User: The target is the ferredoxin subunit of a nitrite reductase or ring-hydroxylating dioxygenase from Cyclobacteriaceae.

Target sequence: MKEFTVGNSQDQVISLFPERVIKRVALGEKILGVMRVGMEFYAFENSCPHRGASLLQANINGQGEIICPLHQYRFDLKTGQVKAGYCRDLEVFPAILTEDGLKITVPDS

Starting nanobody: QVQLVESGGGVVQPGRSLRLSCAASGFISDNDVMGWYRQAPGKQRELVASIYDAFFVINYADSVKGRFTISRDNSKNTMYLQMNSLKPEDTAVYYCAKKDVETTDRKTYWGQGTQVTVSS

Structure prediction before any mutation:
């Protein structure tokens, strides 16, 4: 496991991540989708587990689920659990806002 | 097309310092991830350090944390790797790299490399 720090302060991090907008963030050898909702952050793999469609322009519903734009598969953003579709769960990564920035933990690849 | 040219390599004794430079011939965006990789004989190329200015992310391999510092000078379109407290295990060819994050193919551009040798 490897921890990355995004930004240098809480205010800067909030500015980097507009409400409910998915940003593409490269951390080491991975590219993640990262999104803020209020003061909570969600980090996830940028490819849908079903057929690899990009999730970077995916919609988020009122139940906190990301919807793959290709076949409308749905995944819970907190856990990655598939909620609609026949595929593996979405890989999600811990993302915790601290006074020093947003801490994101990624498995060593 | 971006061309990357490394310089600053050489032969030094353990405990000494070197500063590597990577000059870019094309535009480098804050949203590009710049990095240093190294390859020792018989080993795979490994990430040493990366810098991602758009999100203020700097990353180091565990083996170099506290000894190496990556930085950029946008006025000179140049990235640096300050290497302090060099060890024999740091001996490798060091490569500068640029990764496009915004494109779907995520192309990586490589320099030709500069040799760093740490030995008595």
């Amino acid at each position: 496991m490897k921890e990355f720090t995004v930004g240098n302060s809480q205010d800067q991090v909030i500015s980097l991540f507009p409400e409910r907008v998915i940003k593409r963030v490269a951390l080491g050898e991975k590219i993640l989708g990262v999104m803020r909702v209020g003061m909570e952050f969600y980090a996830f793999e940028n490819s849908c587990p079903h057929r690899g469609a990009s999730l970077l322009q995916a919609n988020i519903n009122g139940q906190g689920e990301i919807i793959c734009p290709l076949h409308q598969y749905r995944f819970d953003l907190k856990t990655g659990q598939v909620k609609a579709g026949y595929c593996r769960d979405l890989e999600v990564f811990p993302a915790i806002l601290t006074e020093d920035g947003l801490k994101i933990t990624v498995p060593d690849s | 097309q971006v061309q990357l040219v490394e310089s600053g390599g050489g032969v030094v004794q353990p405990g000494r310092s070197l500063r590597l430079s990577c000059a870019a011939s094309g535009f480098i965006s804050d949203n590009d991830v710049m990095g240093w990789y190294r390859q020792a004989p018989g080993k795979q190329r490994e990430l040493v350090a990366s810098i991602y200015d758009a999100f203020f992310v700097i990353n180091y391999a565990d083996s170099v944390k506290g000894r190496f510092t990556i930085s950029r000078d946008n006025s000179k379109n140049t990235m640096y790797l300050q290497m302090n407290s060099l060890k024999p295990e740091d001996t490798a060819v060091y490569y500068c790299a640029k990764k496009d994050v915004e494109t779907t193919d995520r192309k990586t551009y490589w320099g030709q490399g500069t040799q760093v040798t740490v030995s008595s």

Advisor: All structures and outcomes here are computed, not measured, and may be mistaken.

User: The first trial is F55I in CDR2. F55 touches target V6, L16, F17, K23 and V25, and shares a backbone hydrogen bond with G7. What happens?

Advisor: It is predicted to weaken binding greatly, and no reliable pose emerges. Isoleucine is hydrophobic too, but probably cannot cover this patch as a flat ring does.

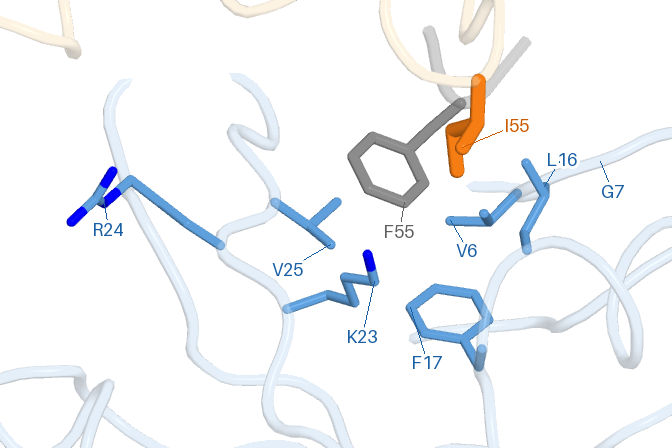
F55I overlaid on the parent pose near target V6, L16 and F17, with the old side chain gray, the new orange and the target blue. Throughout, dashed lines are the polar contacts of just the one model drawn; the text goes by what most predictions agree on, which may be fewer bonds.

User: And Y52K in CDR2? Y52 lies against target V25 and A26 and hydrogen-bonds to R24's backbone.

Advisor: This underperforms badly in silico, with no dependable placement. A charged, flexible lysine likely suits those nonpolar strand residues poorly.

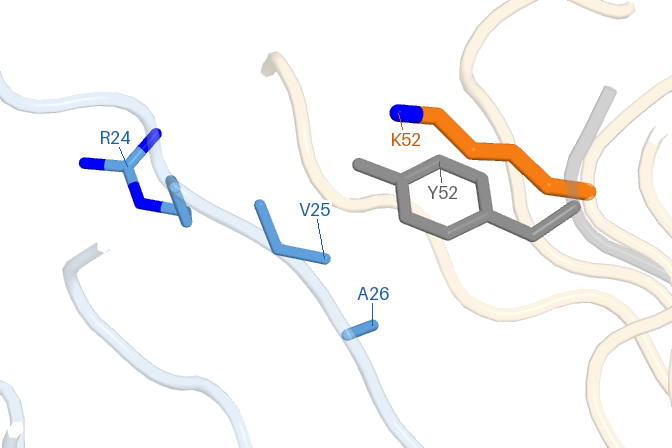
Y52K overlaid on the parent pose beside target R24, V25 and A26.

User: What about F56G with K99M and R106N in CDR3? F56 contacts target G7, Q12 and L16, K99 forms a salt bridge with E29, and R106 touches I31.

Advisor: Predicted binding is far weaker and the pose uncertain. Losing a ring and a charge pair could both matter, but their effects cannot be separated.

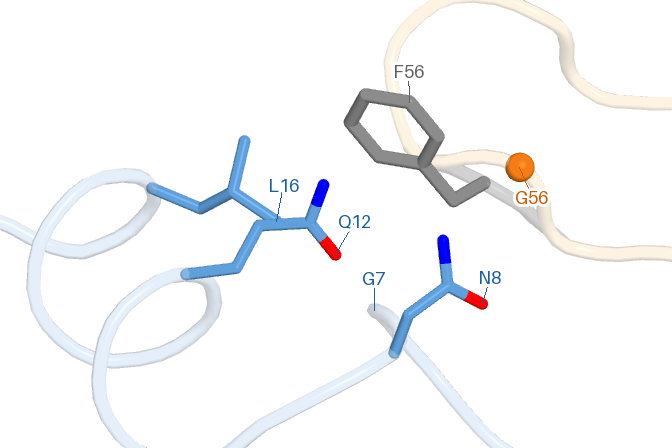
F56G overlaid on the parent pose near target G7, Q12 and L16.

User: How does F55V fare, replacing the ring among target V6, L16 and F17?

Advisor: It underperforms severely in silico and finds no convincing fit. Valine, smaller than isoleucine, presumably leaves much of the patch uncovered.

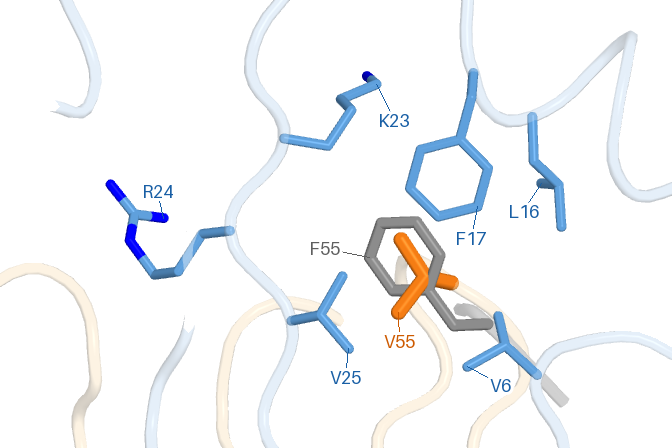
F55V near target V6, L16, F17 and V25.

User: Next come Y52E, F56V and R106K, whose old side chains meet target V25, L16 and I31, respectively, among others.

Advisor: Together they are predicted to weaken binding sharply. No trustworthy contacts emerge, though removing two aromatic rings is a plausible cause.

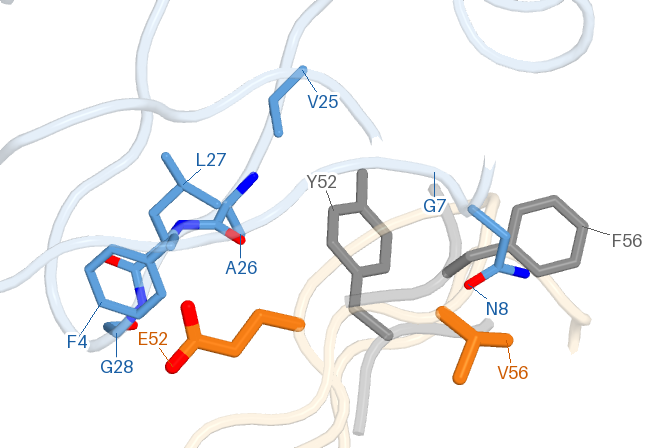
F56V and Y52E overlaid on the parent pose near target G7, V25 and A26.

User: What does R106M do alone, where the arginine rests on target I31?

Advisor: It outperforms the start in silico and becomes the parent sequence. M106 touches both I31 and E29 on the target, and its uncharged chain may sit more comfortably against isoleucine.

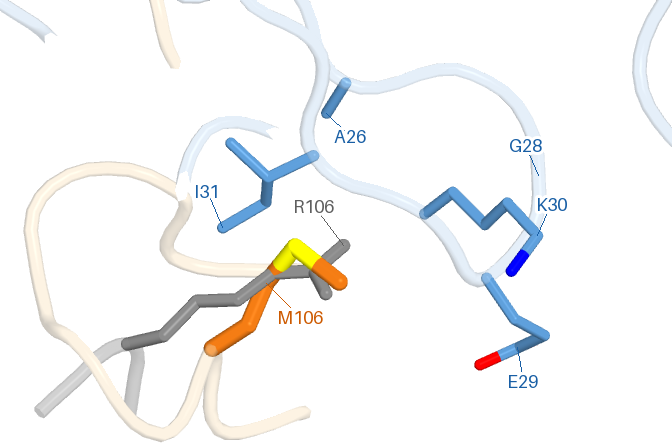
R106M beside target E29 and I31.

User: On that background, what of Y52Q, F55D and F56N? Y52 now touches target A26, F55 the patch around V6, and F56 still G7, Q12 and L16.

Advisor: The variant underperforms by a wide margin in silico, without a settled pose. Three polar replacements probably strip CDR2 of its hydrophobic face.

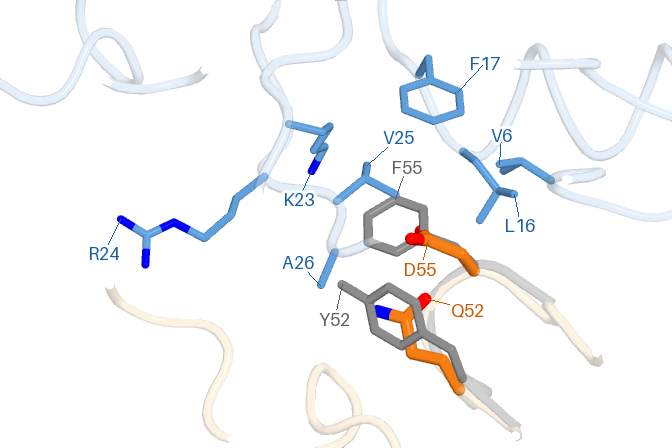
F55D and Y52Q overlaid on the parent pose near target V6, F17 and A26.

User: And Y52K, N59I and M106D? Y52 meets target A26, CDR2's N59 hydrogen-bonds to K2, and M106 touches E29 and I31.

Advisor: Binding is predicted to weaken greatly, and the placement is unresolved. Y52K is already damaging alone, so this says little about the others, although aspartate might repel target E29.

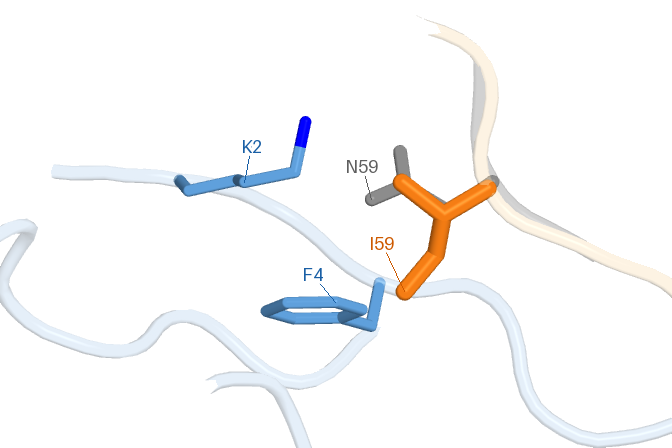
N59I overlaid on the parent pose beside target K2 and F4.

User: Y52F removes the hydroxyl from the ring against target A26. What follows?

Advisor: It is predicted to strengthen binding and joins the parent sequence. F52 contacts target V25 and A26, while binder V33 gains contact with A26, and framework L47 with G28 and E29. The less polar ring may let this face settle closer.

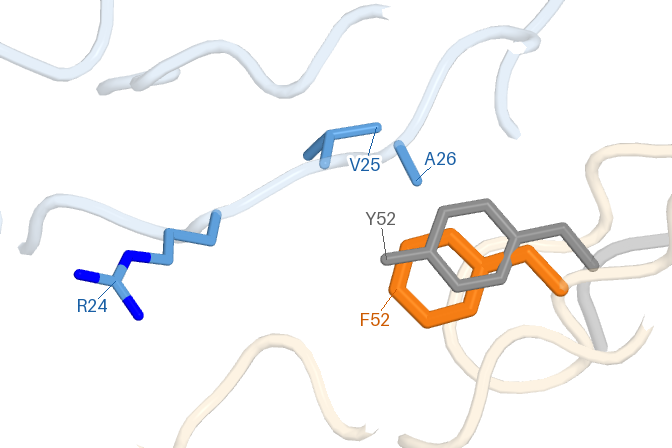
Y52F beside target R24, V25 and A26.

User: How about V33Q in CDR1, S50Y in CDR2 and T103E in CDR3? V33 touches target A26, S50 grazes G28, and T103 makes a backbone hydrogen bond to R24.

Advisor: These underperform heavily in silico. Q33 and Y50 both hydrogen-bond to target G28's backbone, but E103 only brushes R24, and binder L47 loses G28 and E29. The new bonds may not repay the displaced contacts.

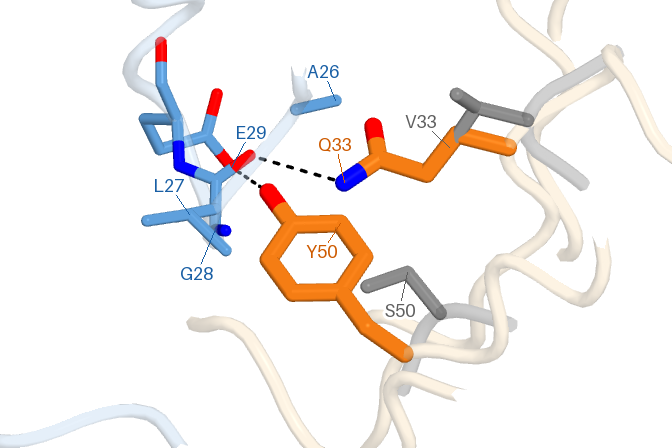
S50Y and V33Q near target A26, G28 and E29.

User: F55W puts a larger ring where F55 meets target V6, L16, F17, K23 and V25. What is the result?

Advisor: Much weaker binding is predicted, with no credible pose. Aromatic character alone seems insufficient, and tryptophan may be too bulky.

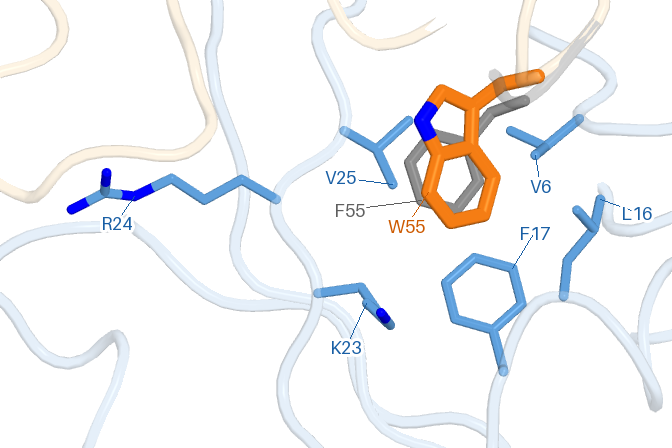
F55W among target V6, L16, F17 and K23.

User: What about E102R, T103F and T104P in CDR3? E102 and T104 only skim target R24, while T103 has its backbone hydrogen bond there.

Advisor: The trio outperforms the parent sequence in silico and is carried forward. R102 now makes the backbone bond to target R24, P104 rests against that arginine, and F103 hardly reaches it. Framework Y37 gains a hydrogen bond to target E29. Binder V101 gains I31 but loses its bond to R24, and M106 leaves R24 and I31. Proline may stiffen the loop usefully, but no single mutation can be credited.

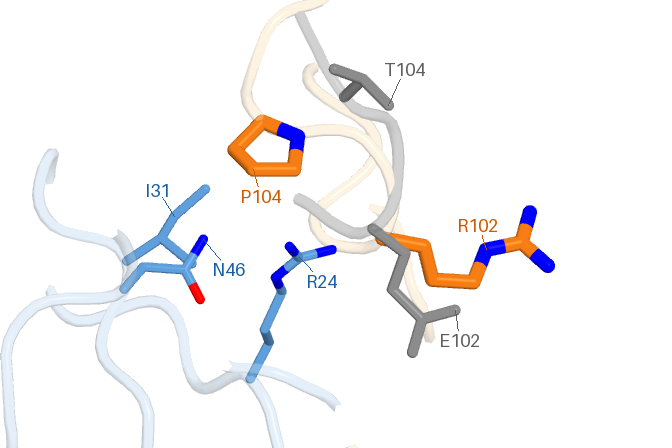
T104P and E102R near target R24 and I31, with the old binder overlaid on the new pose.

User: And V101W, where the valine touches target R24 and I31?

Advisor: It is predicted to weaken binding. W101, F103 and P104 make backbone hydrogen bonds to target R24, and binder K99 pairs with E29. However, R102 loses its bond, and positions 99, 101 and 104 lose their packing on I31 or R24, which may matter more.

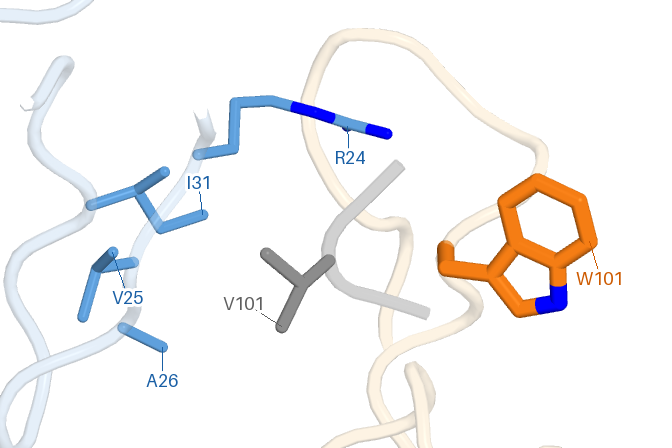
V101W near target R24, A26 and I31.

User: M106R restores arginine where methionine now has no consistent target contact. Does it matter?

Advisor: Predicted binding is essentially unchanged, so the parent sequence keeps M106. R106 also lacks a lasting contact, though binder N59 picks up target G28. Methionine's earlier advantage seems to depend on the surrounding loop.

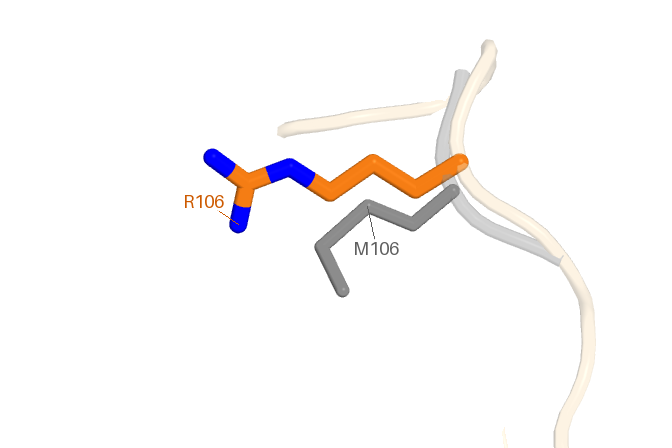
M106R, with no target residue near enough to show.

User: What of F52M, N59Q and R102D? F52 covers target V25 and A26, N59 bonds to K2 and touches F4, and R102 has the backbone bond to R24.

Advisor: In silico, they underperform substantially. M52 keeps both contacts, Q59 touches target F4 and G28 without the K2 bond, and D102 merely grazes target L56. Binder V101 and F103 gain backbone bonds to R24, but framework Y37 and Y60 lose their bonds to E29 and K2, and binder K65 nears the like-charged K2. That disrupted polar network may explain the drop.

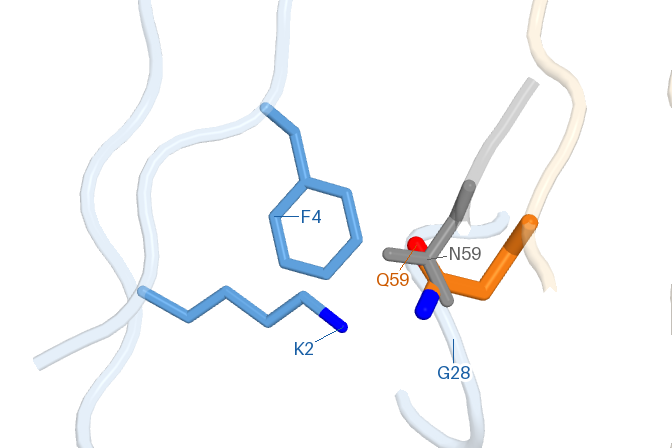
N59Q beside target K2, F4 and G28.

User: And F52L, R102W and P104W? F52 sits on target V25 and A26, and the other two engage R24.

Advisor: This set is predicted to weaken binding drastically, leaving no clear pose. Ring loss at 52 or crowding by two tryptophans could be responsible.

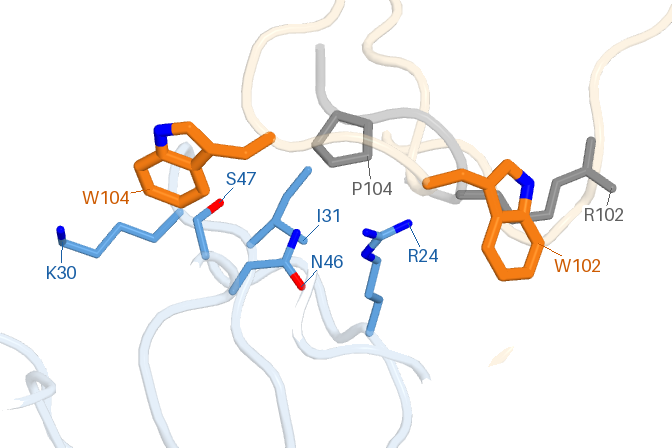
P104W and R102W overlaid on the parent pose near target R24, I31 and N46.

User: How does F55H do in the target patch of V6, L16, F17, K23 and V25?

Advisor: It greatly underperforms the parent sequence in silico, with no reliable placement. Histidine is flat, but probably too small and polar here.

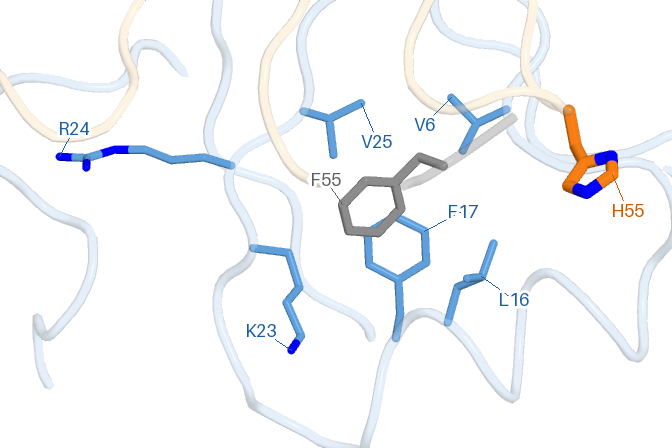
F55H among target V6, L16, F17 and V25.

User: Which design ranks highest overall, and what does this target want?

Advisor: The best carries Y52F, E102R, T103F, T104P and R106M. Its interface is confidently modelled, and it far outperforms the start in silico.

Final sequence: QVQLVESGGGVVQPGRSLRLSCAASGFISDNDVMGWYRQAPGKQRELVASIFDAFFVINYADSVKGRFTISRDNSKNTMYLQMNSLKPEDTAVYYCAKKDVRFPDMKTYWGQGTQVTVSS

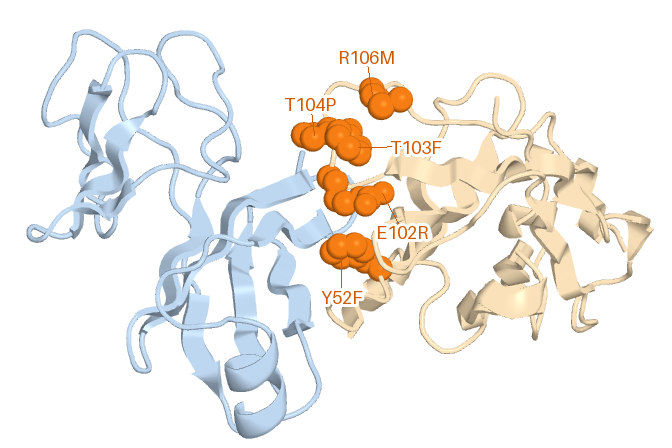
The final complex, with the target pale blue, the binder pale orange and side chains that differ from the start as orange spheres.

The predictions favor a hydrophobic CDR2. Binder F55 covers the target patch around V6, L16 and F17, and beats smaller, larger and more polar replacements. F52 suits target V25 and A26 better than tyrosine or lysine. F56 and V57 extend this face toward target L16 and L27, though neither is tested alone.

Around that core, they favor hydrogen bonds from binder Y37 to target E29 and from N59 and the Y60 backbone to K2. In CDR3, compact V101 lies against target R24 and I31, with R102's backbone bond and P104 also engaging R24. Position 106 then accepts methionine or arginine.

They disfavor charge at 52, any tested replacement of F55, tryptophan at 101, and added hydrogen bonds that cost existing packing.